The target is a YlxR domain-containing protein from Bacillota.

Target sequence: MKKIPMRMCVVTRERYPKMELLRIVKTSDGIVVDKTGKVNGHGCYIKRDIEVLNKARKNKILNRIFECDIDESIYEEIEKNID

Starting antibody Fv, numbered sequentially along each chain: VH: EVQLVESGGGLVQPGGSLRLSCAASGFDFDFNFMNWVRQAPGKGLEWVGEIRTKLTSYTTHYAESVKGRFTISRDDSKNSLYLQMNSLKTEDTAVYYCARFGLESIGSSGVTWIFDPWGQGTTVTVSS VL: DIVMTQTPLSLSVTPGQPASISCKSSQSLLHETGINFLNWVLQKPGQSPQRLIYEATNRSSGVPDRFSGSGSGTDFTLKISRVEAEDVGVYYCMQILEPATFGQGTKLEIK

Predicted complex (target, then binder):
């Protein structure tokens, strides 16, 4: 039986199938939404859910993880990738 | 002032049931995971279980020692956490604490996951 | 479940002397984000537990700087540079990467 790859959402702390998550990565050139799964760098996962995103924004979770200010454009990019 | 106050402890016979309550104040209860932790007399801390938030449809997790016997619930409108204990055993004798687990600001530079505060505890004694 | 193992289980220390407590986890507590999900908790006699150290190395507000945490992954240490009478109690390491689990506790006493 094949294992379904699971990752923890940093906001909810629940594990979800990787396809239900967005990977956010800090690279040498900045913070990006990793749509391919192949971006090198420190990353975290957020569930594809607007209320989860709003909690991450309010509580500055990404700021803590990446140890920097998070440009509003990053949150907008994440939001575009939520169905 | 952040406070957690447990109540509902008491003496109960093996096989009996008891319901504990934890009243919360001074923080956004709705956005925090809530936990039960117990401490048997003269023993260490043992995690009992957690309940998460509306964001995850109030998902619960339990220690193996209590699965199927204990049920955690919460009422966000009352800022209250509950532990329903059924089929109690003598090894369930302990002080039961509620504790908050959530994200908090640590000054101007960030947030962290905190596991505090803890309540004062309520004592459950399961004895023949 | 992640098993947390503390050594020693008890310490008897002369005031002013250092103390060191080791904690090992059965799985790495270092998340891919670089955060170690390890806390140190103190329970003083007759009191509820209180958090001392978060993320393995950071002191909680109001914790004296004689307390320090170190380590990463599976091996962690709590040090008290100079033990004072108020430091008596039971120290627990606890992981919060998954639903919480605690070490057995280390009882600190003053000689």

Every structure and binding outcome described here comes from computation, not from experiment.

## Round 1: L:E32D

Problem: What does L:E32D do by shortening an acidic side chain in CDR-L1? (H: and L: mark the antibody's heavy and light chains; target residues have no prefix.)

Solution: The substitution is predicted to be neutral. L:E32 rests against Y45 and hydrogen-bonds to H42 through its backbone, whereas aspartate only grazes H42 and G43. The glutamate's contacts seem to count for little, and the starting design stays.

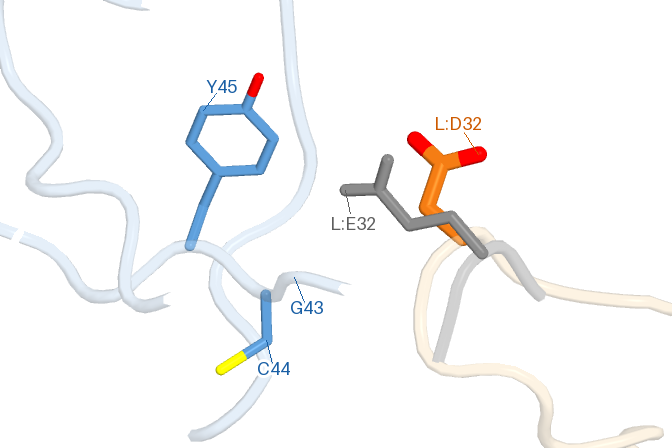
L:E32D near G43, C44 and Y45, with the old side chain in gray, the new one in orange and target residues in blue. These views use one predicted model apiece and draw its polar contacts as dashes; only those that persist from model to model count as bonds in the text.

## Round 2: H:F33Y and L:E98R

Problem: H:F33Y adds a hydroxyl in CDR-H1, and L:E98R reverses a charge in CDR-L3. How does the pair fare?

Solution: Computed binding goes down. In the starting design, H:F33 lies against R13 and L:E98 forms a salt bridge with R15. The variant cannot be placed reliably, so its contacts are unknown. Repulsion from R15 or crowding by the hydroxyl could be responsible, and neither substitution is kept.

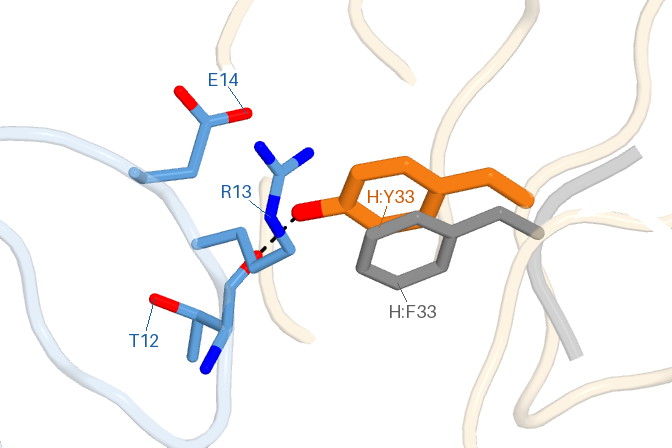
H:F33Y beside target residues T12, R13 and E14.

## Round 3: L:L97F

Problem: What happens when L:L97F puts an aromatic ring in CDR-L3?

Solution: Predicted binding holds about level. The backbone of L:L97 hydrogen-bonds to R13, while phenylalanine only brushes M8 and R13. Elsewhere, H:L55 loses its contact with V52. These losses carry no clear cost here, but nothing is gained, so leucine stays.

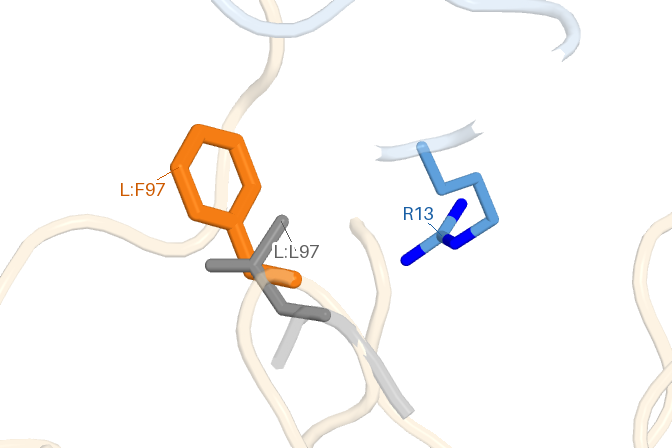
L:L97F with the target's R13.

## Round 4: H:V111S and L:N58R

Problem: H:V111S makes a CDR-H3 position small and polar, while L:N58R adds a positive charge to CDR-L2. What is their joint effect?

Solution: Together they are predicted to boost binding greatly, giving a new best design so far. H:V111 made a backbone hydrogen bond to R64; serine instead sits against N59 and bonds to its backbone. Around it, H:S109 gains a backbone-to-backbone bond with R64, H:W113 bonds to the backbone of V10, and L:T33 takes over the bond to H42 from L:E32.

L:N58 had no consistent target contact, and its replacement lies near the like-charged R64. The new hydrogen bonds make serine a tempting explanation, but the substitutions arrive together, so neither can take the credit alone. Both carry forward.

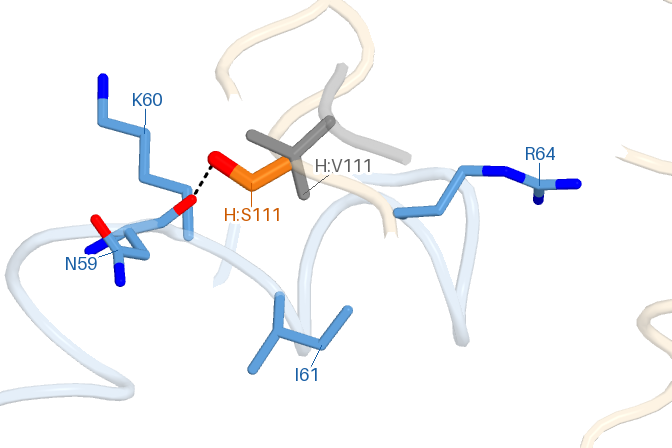
H:V111S among target residues N59, K60, I61 and R64.

## Round 5: H:R52W

Problem: How does the design respond when H:R52W trades a CDR-H2 arginine for a bulky, uncharged ring system?

Solution: It is far less likely to bind, by the model. H:R52 lies along E14, forms a salt bridge with it and hydrogen-bonds to the backbone of R13. No dependable structure emerges with tryptophan, which cannot supply that charge and may fit poorly against this strand. Arginine is retained.

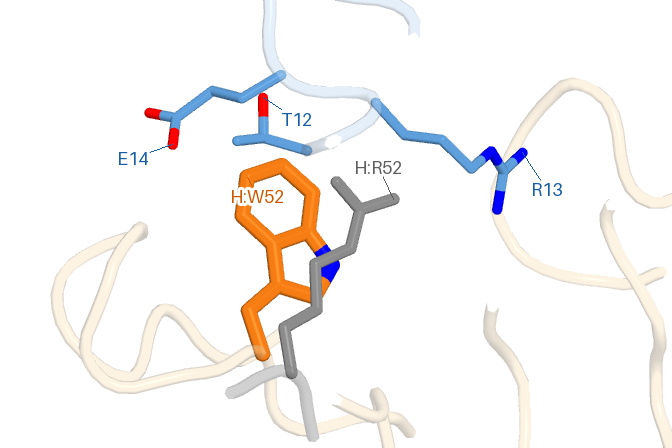
H:R52W next to T12, R13 and E14 of the target.

## Round 6: L:R58W

Problem: What follows when L:R58W swaps the new CDR-L2 arginine for tryptophan?

Solution: The change is predicted to be deleterious and is dropped. It removes a positive charge near R64, which might seem helpful, but tryptophan hardly reaches that residue and the backbone bond between H:S109 and R64 disappears. That indirect loss may outweigh any relief from repulsion.

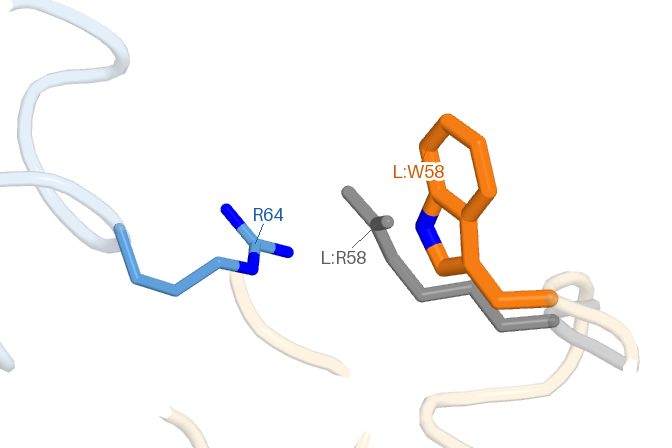
L:R58W and the target's R64.

## Round 7: L:I35Q

Problem: L:I35Q turns a hydrophobic CDR-L1 side chain into a polar one. Which way does the prediction move?

Solution: Computed binding is essentially unchanged. L:I35 packs against R64, whereas glutamine only skims R64 and I65, and H:W113 loses its bond to V10. Both interactions appear dispensable in this setting. The best design so far keeps its isoleucine.

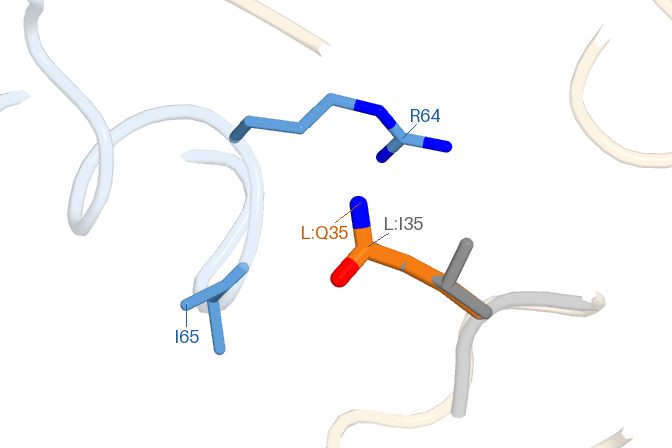
L:I35Q alongside target residues R64 and I65.

## Round 8: H:S111D

Problem: What does H:S111D do by replacing a hydroxyl with a carboxylate in CDR-H3?

Solution: Computed binding goes down sharply, so serine stays. H:S111 nestles against N59 and hydrogen-bonds to its backbone, while the aspartate variant has no trustworthy bound arrangement. A plausible reason is that serine can donate a hydrogen bond to a backbone carbonyl, whereas charged aspartate cannot and is costly to bury.

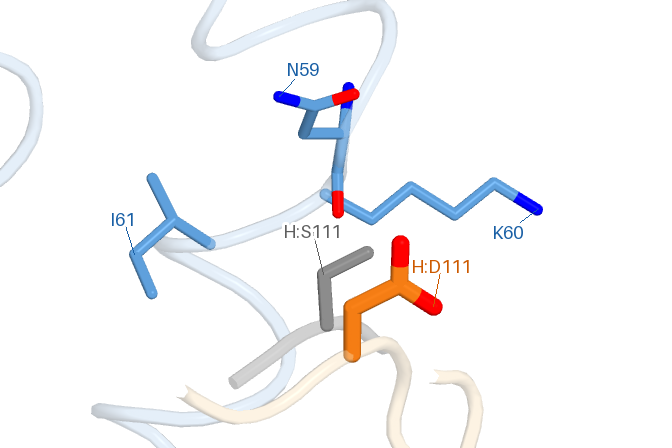
H:S111D near N59, K60 and I61 of the target.

## Round 9: L:L97F in a new background

Problem: How does L:L97F in CDR-L3 behave now that H:V111S and L:N58R are present?

Solution: This time it is predicted to diminish binding, and leucine remains. Phenylalanine preserves the backbone hydrogen bond to R13, but L:T33 loses its bond to H42. The starting design lacked that L:T33 bond, which may be why the same substitution was neutral in round 3.

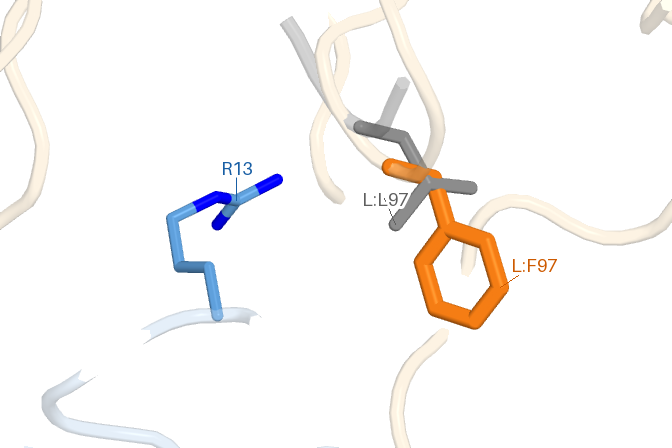
L:L97F beside target residue R13.

## Round 10: L:E55W

Problem: L:E55W exchanges an acid in CDR-L2 for a large aromatic side chain. What is the result?

Solution: By the model, this variant is less likely to bind. The salt bridge from L:E55 to R64 gives way to tryptophan packing on the same arginine. Other contacts shift too: H:I106 settles against R64, and L:E32 gains a salt bridge with R7 and a backbone bond with G43.

Meanwhile, H:S109 and L:I35 lose their hold on R64, and L:L97 loses its bond to R13. The gains apparently fail to repay these losses, so glutamate is kept.

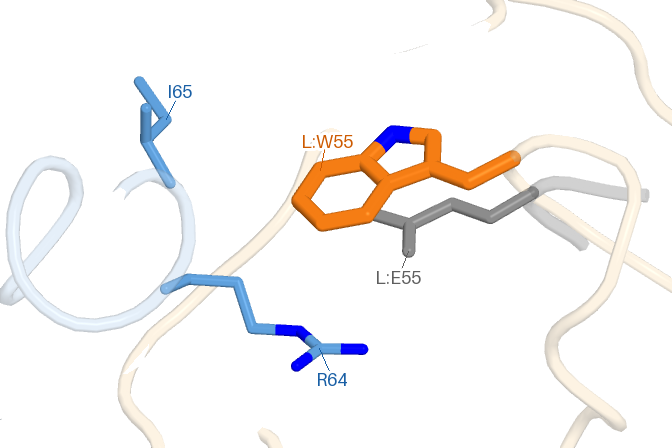
L:E55W with target residues R64 and I65.

## Round 11: H:I106W and L:F37Y

Problem: What comes of enlarging two side chains at once, with H:I106W in CDR-H3 and L:F37Y in CDR-L1?

Solution: The pair is predicted to be neutral and is not adopted. H:I106 only grazes R64, and tryptophan finds no lasting contact. L:Y37 brushes R13 just as phenylalanine did. Both positions look peripheral, although the contacts do not explain why the accompanying loss of the bonds from H:S109 to R64 and H:W113 to V10 costs so little. This also cautions against blaming round 6 on the H:S109 bond alone.

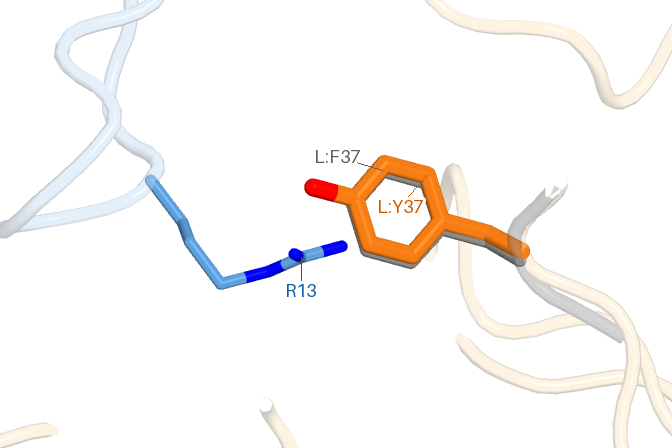
L:F37Y near the target's R13.

## Round 12: H:L103Q and H:W113D

Problem: H:L103Q and H:W113D replace two hydrophobic CDR-H3 residues with an amide and an acid. How does that play out?

Solution: Predicted binding drops steeply, and both are discarded. H:L103 packs against N59 and I61, but glutamine retains only I61. H:W113 lies against R13 and bonds to the backbone of V10; aspartate exchanges these for a salt bridge with R13. L:I35 also comes away from R64. The new charge pair seems a poor substitute for broad packing, though the damage cannot be assigned to either substitution alone.

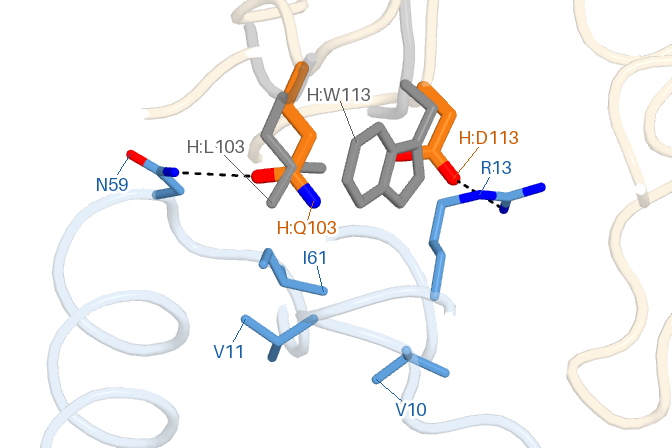
H:L103Q and H:W113D with target residues V10, V11, R13, N59 and I61.

## Round 13: H:R52K and H:F101P

Problem: H:R52K swaps one positive side chain for another in CDR-H2, and H:F101P puts proline in CDR-H3. What does the combination do?

Solution: It is predicted to be deleterious. Lysine still rests on E14 but lacks arginine's salt bridge and its bond to the R13 backbone. Proline gives up the packing of H:F101 against R13, although L:F37 now leans on that residue. Either loss could matter, and proline may also reshape the loop. The pair is set aside.

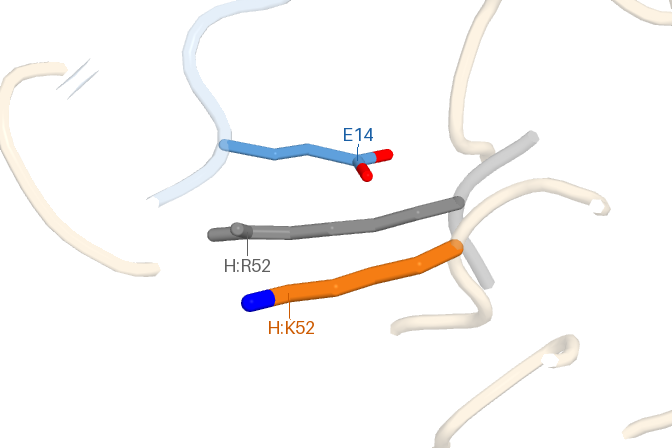
H:R52K near the target's E14, with the old binder laid onto the new pose.

## Round 14: H:F31E

Problem: What happens when H:F31E replaces an aromatic ring in CDR-H1 with an acid?

Solution: Computed binding goes up, and H:F31E joins the best design so far. H:F31 made only glancing contact with K55, on a target helix. Glutamate forms a salt bridge with that lysine and hydrogen-bonds to it through the backbone. A complementary charge probably suits this spot better than a loosely engaged ring.

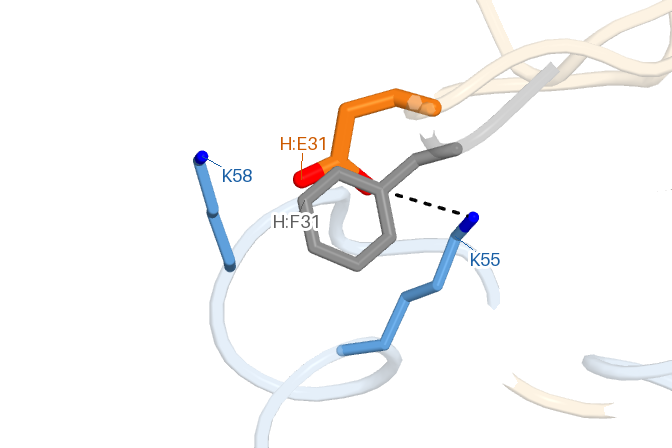
H:F31E beside target residues K55 and K58.

## Round 15: H:R52K alone

Problem: With H:E31 in place and H:F101 intact, how does H:R52K in CDR-H2 fare?

Solution: The substitution is predicted to be beneficial and is carried forward. Like arginine, lysine packs and forms a salt bridge with E14 and bonds to the R13 backbone. It adds a bond to the T12 backbone and no longer presses a positive charge against R13.

Nearby, framework residue H:H61 replaces H:T59 as a hydrogen-bond partner for E14. Less favorably, H:E50 now lies near the like-charged E14, H:T56 stops packing on E14, and H:W113 loses its bond to V10. On balance, the slimmer cation seems to fit better. The setback in round 13 may therefore reflect the proline, though the background also differs at H:31.

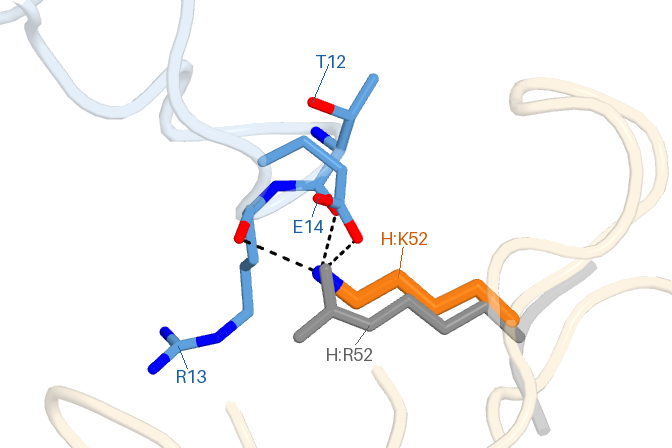
H:R52K with T12, R13 and E14 of the target.

## Round 16: L:E98Q

Problem: What is the effect of L:E98Q, which removes a CDR-L3 charge while keeping a similar shape?

Solution: The model finds it about as likely to bind. L:E98 formed a salt bridge with R15 at the start but now scarcely reaches it, and glutamine makes no stable target contact. There is probably little left to lose, and glutamate stays.

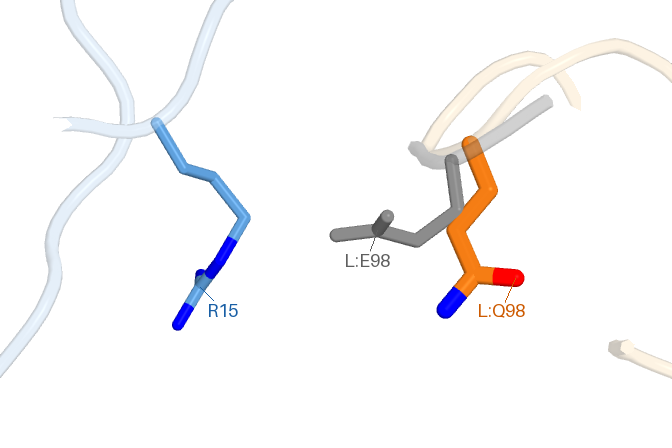
L:E98Q near target residue R15.

## What this target wants

The best design overall comes from round 15 and carries H:F31E, H:R52K, H:V111S and L:N58R. Its computed binding is far better than that of the start, and its interface is predicted with confidence.

Final sequence: VH: EVQLVESGGGLVQPGGSLRLSCAASGFDFDENFMNWVRQAPGKGLEWVGEIKTKLTSYTTHYAESVKGRFTISRDDSKNSLYLQMNSLKTEDTAVYYCARFGLESIGSSGSTWIFDPWGQGTTVTVSS VL: DIVMTQTPLSLSVTPGQPASISCKSSQSLLHETGINFLNWVLQKPGQSPQRLIYEATRRSSGVPDRFSGSGSGTDFTLKISRVEAEDVGVYYCMQILEPATFGQGTKLEIK

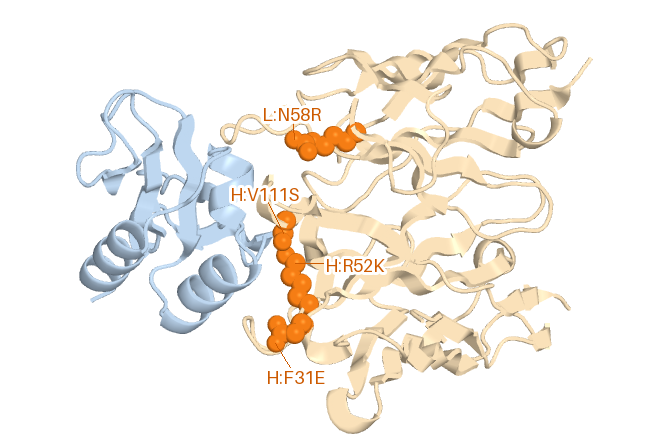
The whole final complex, with the target in pale blue, the binder in pale orange and side chains that differ from the start as orange spheres.

The predictions favor a binder that wraps the target's R13 in aromatic side chains, here H:F33, H:F101 and H:W113, while the backbones of L:I96 and L:L97 hydrogen-bond to it. Neighboring E14 calls for a positive charge at H:52, with lysine preferred in the final setting, and K55 is best met by an acid at H:31.

Along the stretch from N59 to R64, the favored design has a hydrophobic H:L103, a small hydrogen-bond donor at H:111 and glutamate at L:55 to pair with R64. Arginine does better than tryptophan at L:58, for reasons the contacts leave unclear. The substitutions tried at L:32, L:35, L:37 and H:106 make little computed difference.

The predictions argue against tryptophan at H:52 or L:55, aspartate at H:111 and, once H:S111 and L:R58 are present, phenylalanine at L:97. With less certainty, since the evidence comes from paired substitutions, they also discourage stripping hydrophobic packing from CDR-H3 or combining tyrosine at H:33 with arginine at L:98.